Minibinder design against the Crenobacter Rho-binding antiterminator

The target was the Rho-binding antiterminator from Crenobacter, or possibly one domain of it, with this sequence: MAGENMARPLCCKNPVFQESTMSSTYRPVACDYYSELELTCLSRKRCAIHYHDDAGREFETLARITDLVTRDAQEFAVLDDGGEIRLDRLISVDGKRRADYGEE

The site centred on a helical stretch with exposed leucines and acidic side chains, together with neighbouring strand residues that added more negative charge. A 63-residue minibinder met this surface with two helices.

Starting binder: QKELKELLIKEYQRWRQKRRREFRRSIRKILKKNPSPEEIREYYYNFKKMLKEAFRIVLRLLQ

Structure prediction before any mutation:
Amino acid sequence: MAGENMARPLCCKNPVFQESTMSSTYRPVACDYYSELELTCLSRKRCAIHYHDDAGREFETLARITDLVTRDAQEFAVLDDGGEIRLDRLISVDGKRRADYGEE
Amino acid sequence: QKELKELLIKEYQRWRQKRRREFRRSIRKILKKNPSPEEIREYYYNFKKMLKEAFRIVLRLLQ
């Protein structure tokens, strides 16, 4: 699945998912994990980012996090390829697994 | 320049750690007063807002 690492997903990108029932409720990630993401962003390090979608399908990309933004009480990582990942969908960034930072 | 940017990141990290320690002390004192859930949420929101504002400034300075 070469360059279609879902990096250019014509399908899933902006589907009409109004009223998506697959647990779209955002719960903020652990404060320490957010701090790790900030440092990764500030360092401009190109790193492996492992994440999943609402259906549980897993993806991996090599990218830089260029910004962390908040919209509608949700937090996103902005990537240098133009993509955005809601932080609760992250599995690991630069080897740092979100599940290892479970407490606030 | 690159060395200056690395220093800025280190200083931000130190500042953030200090603010977090201070926040933990403050939240413990506040929790002793049996605050409402809304008061607790507001306290966390204001702390996170401060950190995000600082992050915005640091990111802009690194560009």
């Amino acid at each position: 699945m070469a360059g279609e690492n879902m990096a250019r997903p014509l399908c899933c990108k902006n589907p009409v998912f109004q009223e998506s029932t697959m647990s779209s409720t955002y719960r903020p990630v652990a404060c320490d994990y957010y701090s790790e993401l900030e440092l990764t962003c500030l360092s401009r390090k190109r790193c492996a980012i492992h994440y999943h979608d609402d259906a549980g399908r897993e993806f991996e990309t090599l990218a830089r996090i260029t910004d962390l933004v908040t919209r509608d009480a949700q937090e996103f990582a902005v990537l240098d390829d133009g993509g955005e990942i809601r932080l609760d969908r992250l599995i690991s960034v630069d080897g740092k697994r979100r599940a290892d930072y479970g407490e606030e | 320049q690159k060395e200056l940017k690395e220093l800025l990141i280190k200083e931000y990290q130190r500042w953030r750690q200090k603010r977090r320690r201070e926040f933990r002390r403050s939240i413990r004192k506040i929790l002793k007063k049996n605050p409402s859930p809304e008061e607790i949420r507001e306290y966390y929101y204001n702390f996170k807002k401060m950190l995000k504002e600082a992050f915005r400034i640091v990111l802009r300075l690194l560009q």

All structures and outcomes here were computed, and binding was never measured. Each trial made one mutation in the baseline, meaning the best design up to that point.

1. L51→M changed a helix 2 leucine that only grazed target E38. The variant ranked lower, and the starting design remained the baseline. Methionine found no lasting partner on the target, although binder L59 gained contact with target C41. These small differences did not explain the result.

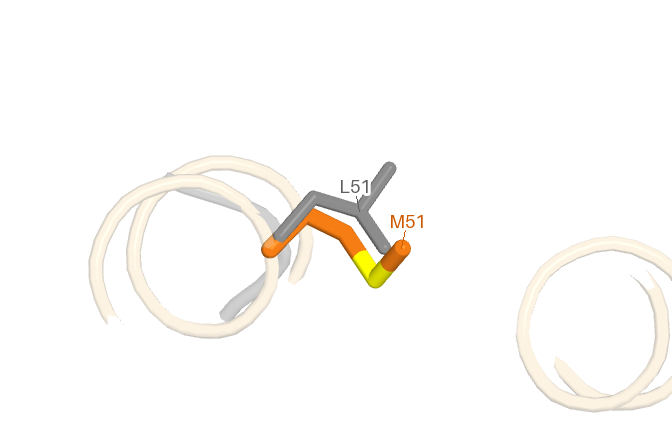
L51→M, with the old side chain gray and the new one orange; target residues, blue in close-ups, were too distant to draw here. Each close-up shows one of several predicted models, with close polar atoms joined by dashes; a bond that most other predictions lack is treated as absent in the text.

2. R20→N replaced a helix 1 arginine that formed a salt bridge with target D32. The mutation was predicted to improve binding and entered the baseline. Asparagine hydrogen-bonded to the same aspartate, and binder F47 now rested against target C31. The shorter side chain may have let this region settle closer while keeping a polar link.

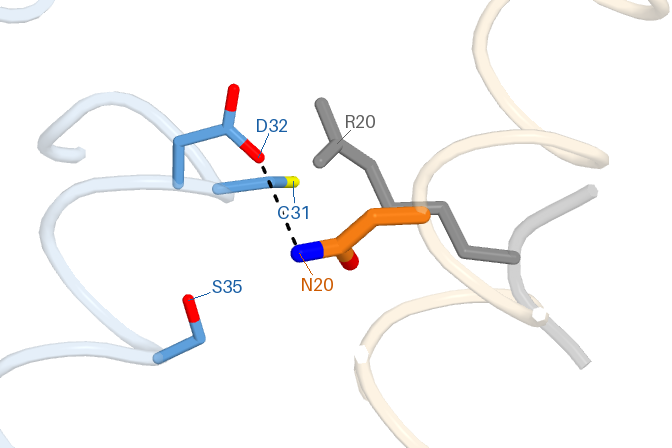
R20→N beside target C31, D32 and S35.

3. R16→Q altered a helix 1 arginine that lay against target S35 and E38 and paired with the charge of E38. The calculation strongly disfavored it, so the baseline stood. The binder could no longer be placed reliably, suggesting that in this sequence context the remaining contacts could not make up for the arginine.

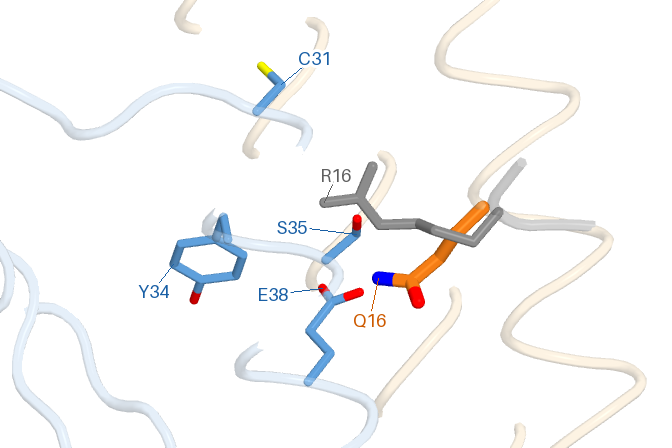
R16→Q overlaid on the baseline pose, with target C31, Y34, S35 and E38.

4. L62→K put a charged residue near the end of helix 2, where leucine had touched target L42. This variant was a far poorer predicted binder, with no well-defined position on the target. Lysine was probably ill suited to covering a nonpolar side chain, since its charge prefers water or an acidic partner.

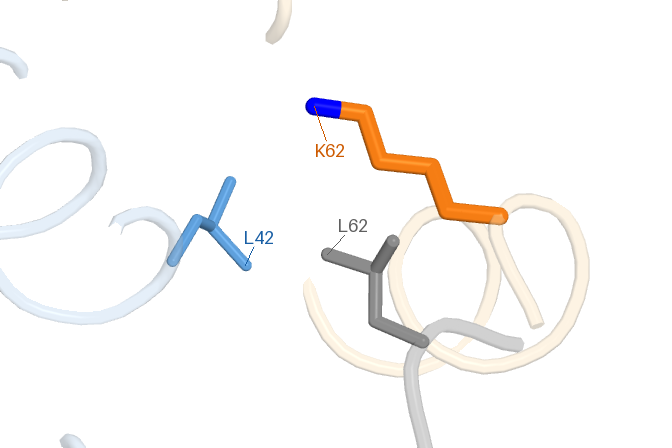
L62→K overlaid on the baseline pose, with target L42.

5. V58→Y enlarged another helix 2 residue in contact with target L42. It ranked far worse than the baseline, and no dependable complex emerged. Valine had shared that leucine with several other binder side chains, so there may have been too little room for a tyrosine ring.

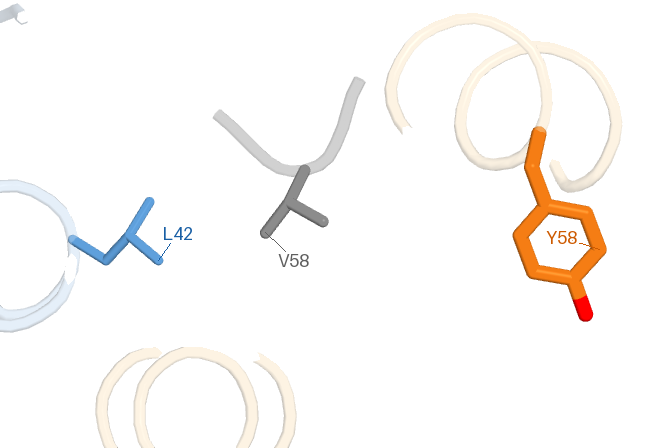
V58→Y and target L42, shown in the baseline pose.

6. F47→L removed the helix 2 aromatic ring that rested on target C31. Predicted binding was severely impaired, and the binder's placement became uncertain. Leucine is also hydrophobic, which suggested that the size or flat shape of phenylalanine mattered, either against the cysteine or within the binder itself.

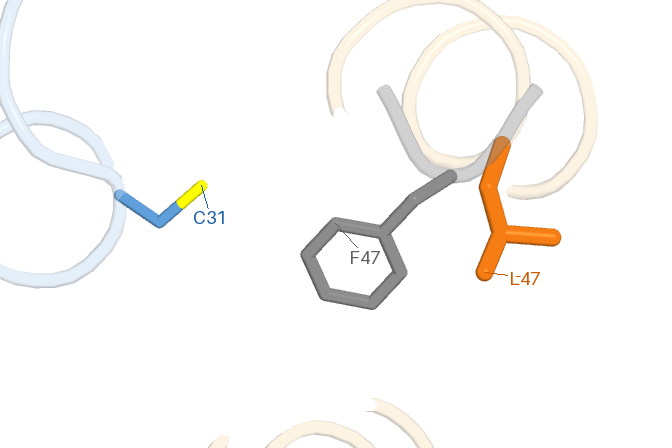
F47→L superimposed on the baseline pose, next to target C31.

7. R56→V replaced a helix 2 arginine that made a salt bridge with target D67 and a hydrogen bond to the backbone of target L68. The design ranked far lower and had no reliable binding mode. Valine can make neither interaction, so a likely cause was the loss of an attachment to the target's strand.

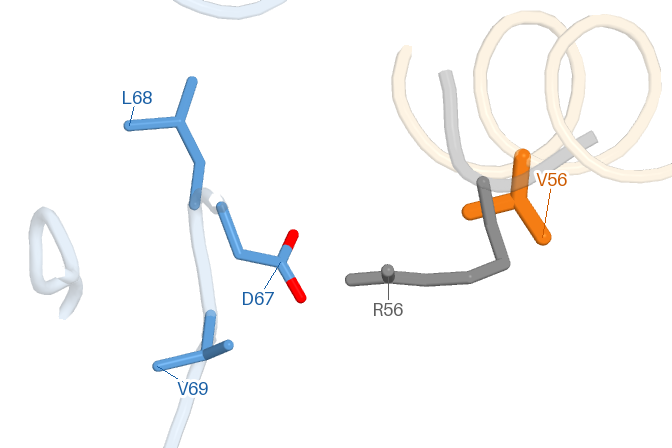
R56→V overlaid on the baseline pose, with target D67, L68 and V69.

8. K48→Y exchanged a helix 2 lysine, salt-bridged to target E75, for an aromatic residue. It was heavily disfavored by the calculation, which left the arrangement of the complex unresolved. Losing the positive charge beside the glutamate was a plausible reason, though the rigid ring may also have fitted badly.

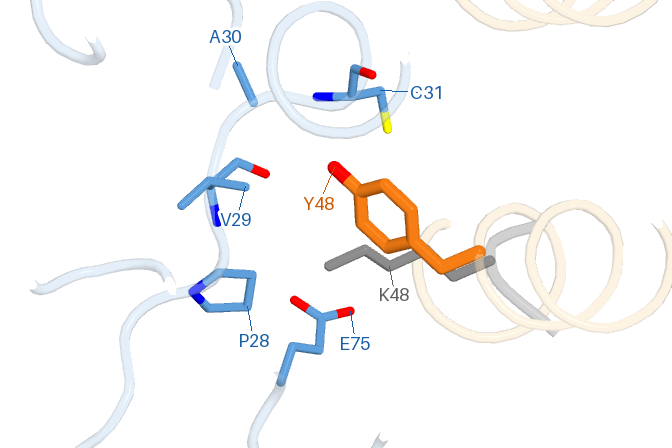
K48→Y in the baseline pose, near target P28, V29, A30, C31 and E75.

9. K52→I changed a helix 2 lysine that touched target Y34, hydrogen-bonded to target T70 and lay against target E75 in a salt bridge. The result was a much poorer predicted binder without a trustworthy pose. Isoleucine presumably lacked both the reach and the charged tip needed to engage these residues together.

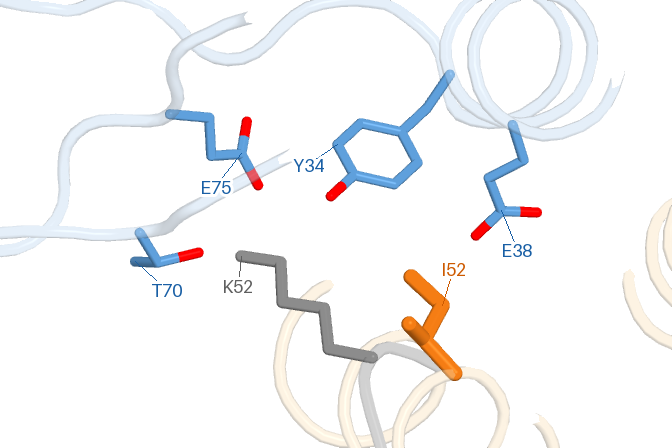
K52→I superimposed on the baseline pose, with target Y34, E38, T70 and E75.

10. R24→L took out a helix 1 arginine that paired with target D32. The variant ranked worse and was dropped. Leucine made no persistent contact with the target, and binder F47 came away from target C31. The salt bridge may therefore have helped to seat the nearby nonpolar contact as well.

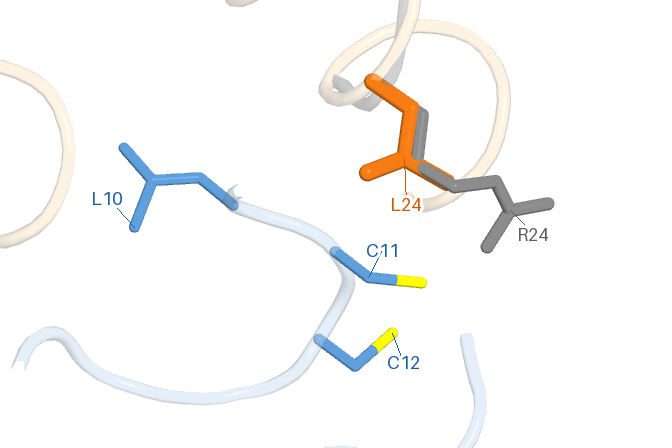
R24→L with target L10, C11 and C12, the baseline binder overlaid on the variant's pose.

11. F55→M substituted the helix 2 phenylalanine that sat among target E38, C41, L42 and L68. The mutation was predicted to impair binding greatly, and the modelled placement was unreliable. The ring had spanned the target's helix and strand, and a slimmer, more flexible methionine probably filled that space less well.

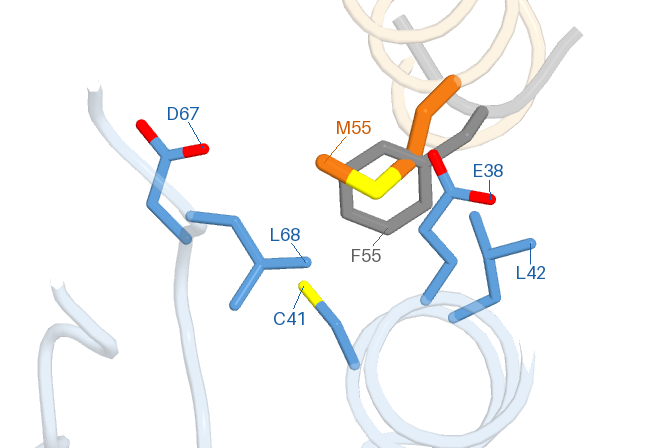
F55→M among target E38, C41, L42, D67 and L68.

12. R56→S put a small polar residue in place of the arginine that engaged target D67 and the backbone of target L68. It ranked far lower, with no convincing docking arrangement. Serine can form hydrogen bonds yet fared like valine, suggesting that the position depended on arginine's length, its charge or both.

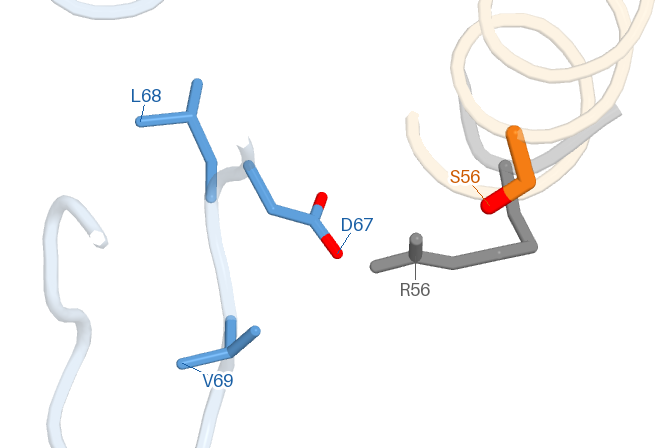
R56→S beside target D67, L68 and V69.

13. K48→R kept the positive charge of the lysine that paired with target E75. The calculation favored this variant, which became the baseline with R20→N retained. Arginine preserved the salt bridge, lay against target Y34 and E75, and added a hydrogen bond to the backbone of target V29. Binder K52 meanwhile lost its contact with target Y34. The longer side chain and its broad guanidinium group probably helped by engaging the glutamate and the target's loop at once.

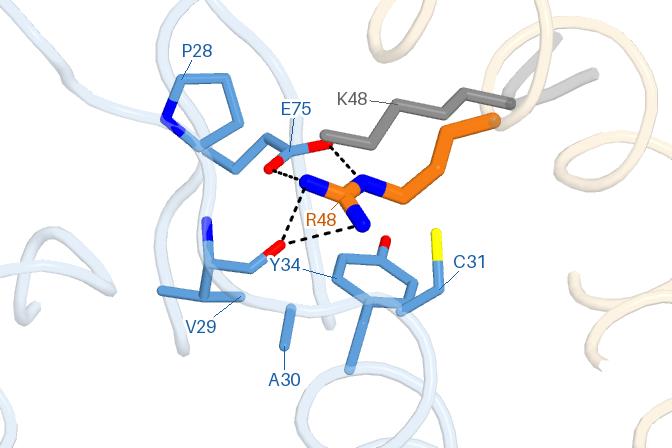
K48→R with target P28, V29, A30, C31, Y34 and E75.

14. F23→E introduced an acid on helix 1 where phenylalanine had touched target C31. This gave a poorer predicted binder, so the baseline was unchanged. Glutamate only brushed target C12, and binder N20 and R24 lost their hydrogen bond and salt bridge to target D32. Gains elsewhere did not compensate: binder R16 bonded to the backbone of target C31, while binder K52 and L59 met target Y34 and D67, respectively. Lost nonpolar contact and repulsion from the acidic surface could both have contributed.

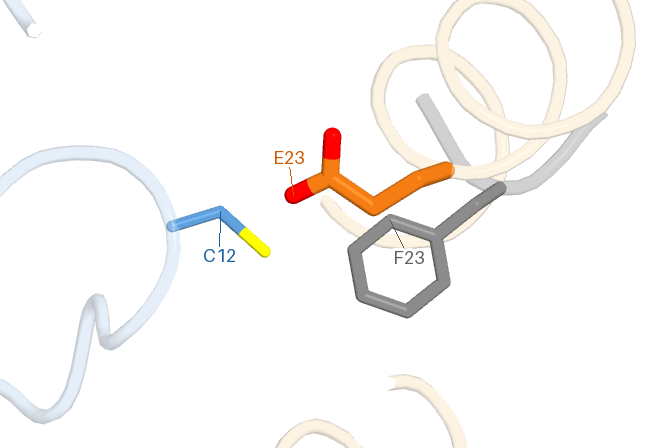
F23→E near target C12, the baseline binder overlaid on the variant's pose.

15. Y12→R replaced a helix 1 tyrosine that hydrogen-bonded to target E38 and leaned on both that residue and target L42. The design ranked much worse. The binder adopted a different pose, with the arginine lying against target E104 in a salt bridge. Positive charge apparently could not stand in for a ring and hydroxyl that matched adjacent nonpolar and acidic residues.

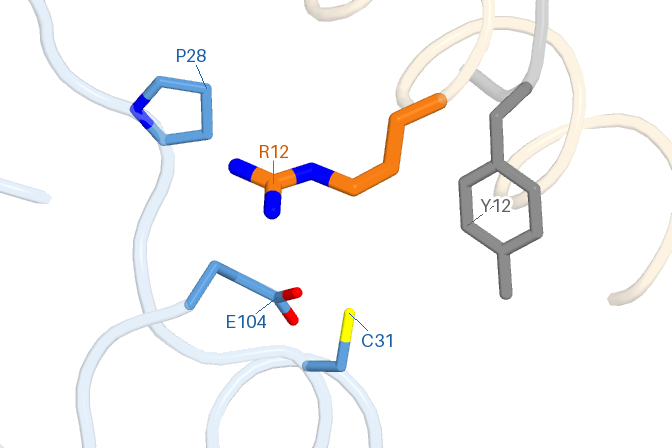
Y12→R with target P28, C31 and E104, the baseline binder overlaid on the variant's pose.

16. R16→Q was applied to the baseline carrying R48, in which binder R16 still touched target S35 and formed a salt bridge with target E38. It ranked higher and was carried forward. The pose shifted, and glutamine hydrogen-bonded to target E38 and the backbone of target S35 while contacting target S35 and L39. Binder K52 regained target Y34, and binder N20 gave up its hydrogen bond to target D32. Only K48→R distinguished this variant from that of trial 3, so the effect depended on position 48. The extra anchoring from R48 may have allowed helix 1 to trade a salt bridge for a closer neutral fit.

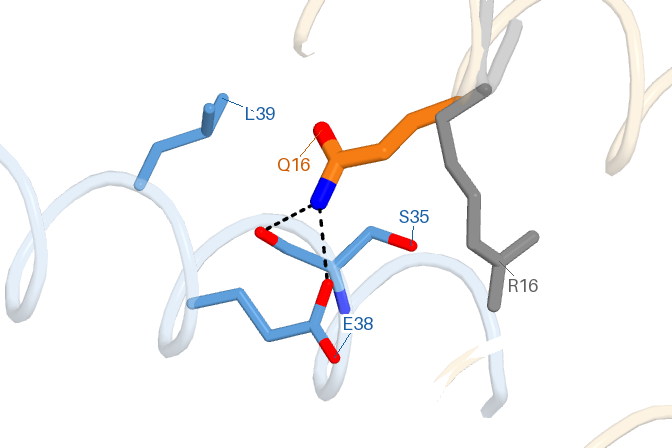
R16→Q with target S35, E38 and L39, the previous binder overlaid on the variant's pose.

17. Q16→N shortened the amide side chain that bonded to target S35 and E38 and rested on target S35 and L39. The mutation was predicted to impair binding, and glutamine stayed. Asparagine still hydrogen-bonded to the serine and glutamate but no longer packed against the target helix. Glutamine's extra methylene probably supplied the reach to do both.

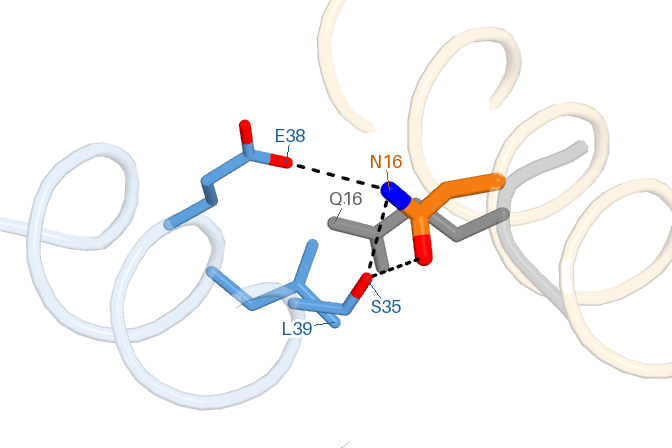
Q16→N beside target S35, E38 and L39.

The best design overall came from trial 16 and carried R16→Q/R20→N/K48→R. It ranked far higher than the starting binder, and its interface was predicted with confidence.

Final binder: QKELKELLIKEYQRWQQKRNREFRRSIRKILKKNPSPEEIREYYYNFRKMLKEAFRIVLRLLQ

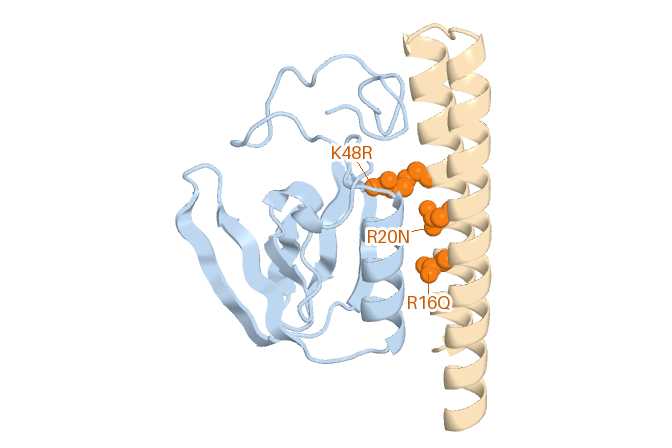
The whole final complex, with the target pale blue, the binder pale orange and the side chains changed by R16→Q/R20→N/K48→R as orange spheres.

Overall, the predictions favored a closely fitted nonpolar cover over target L42, built from binder I9, Y12, F55, V58, L59 and L62. Phenylalanine was preferred at binder position 55, between the target's helix and strand, and at 23 and 47, near target C31. Tyrosine suited position 12, where it also bonded to target E38. The changes to avoid were charge at binder positions 12, 23 or 62, a bulky ring at 58, and loss of the ring at 47 or 55.

Around this core, the calculation favored long, positively charged side chains facing the target's acids: binder R24 at target D32, binder R48 and K52 at target E75, and binder R56 at target D67. Every neutral replacement tried there ranked lower, and the arginines at 48 and 56 also reached the target backbone. Facing target D32, S35 and E38, the preferred binder residues were neutral amides, with asparagine at 20 and glutamine at 16. That glutamine was favored only once arginine occupied position 48.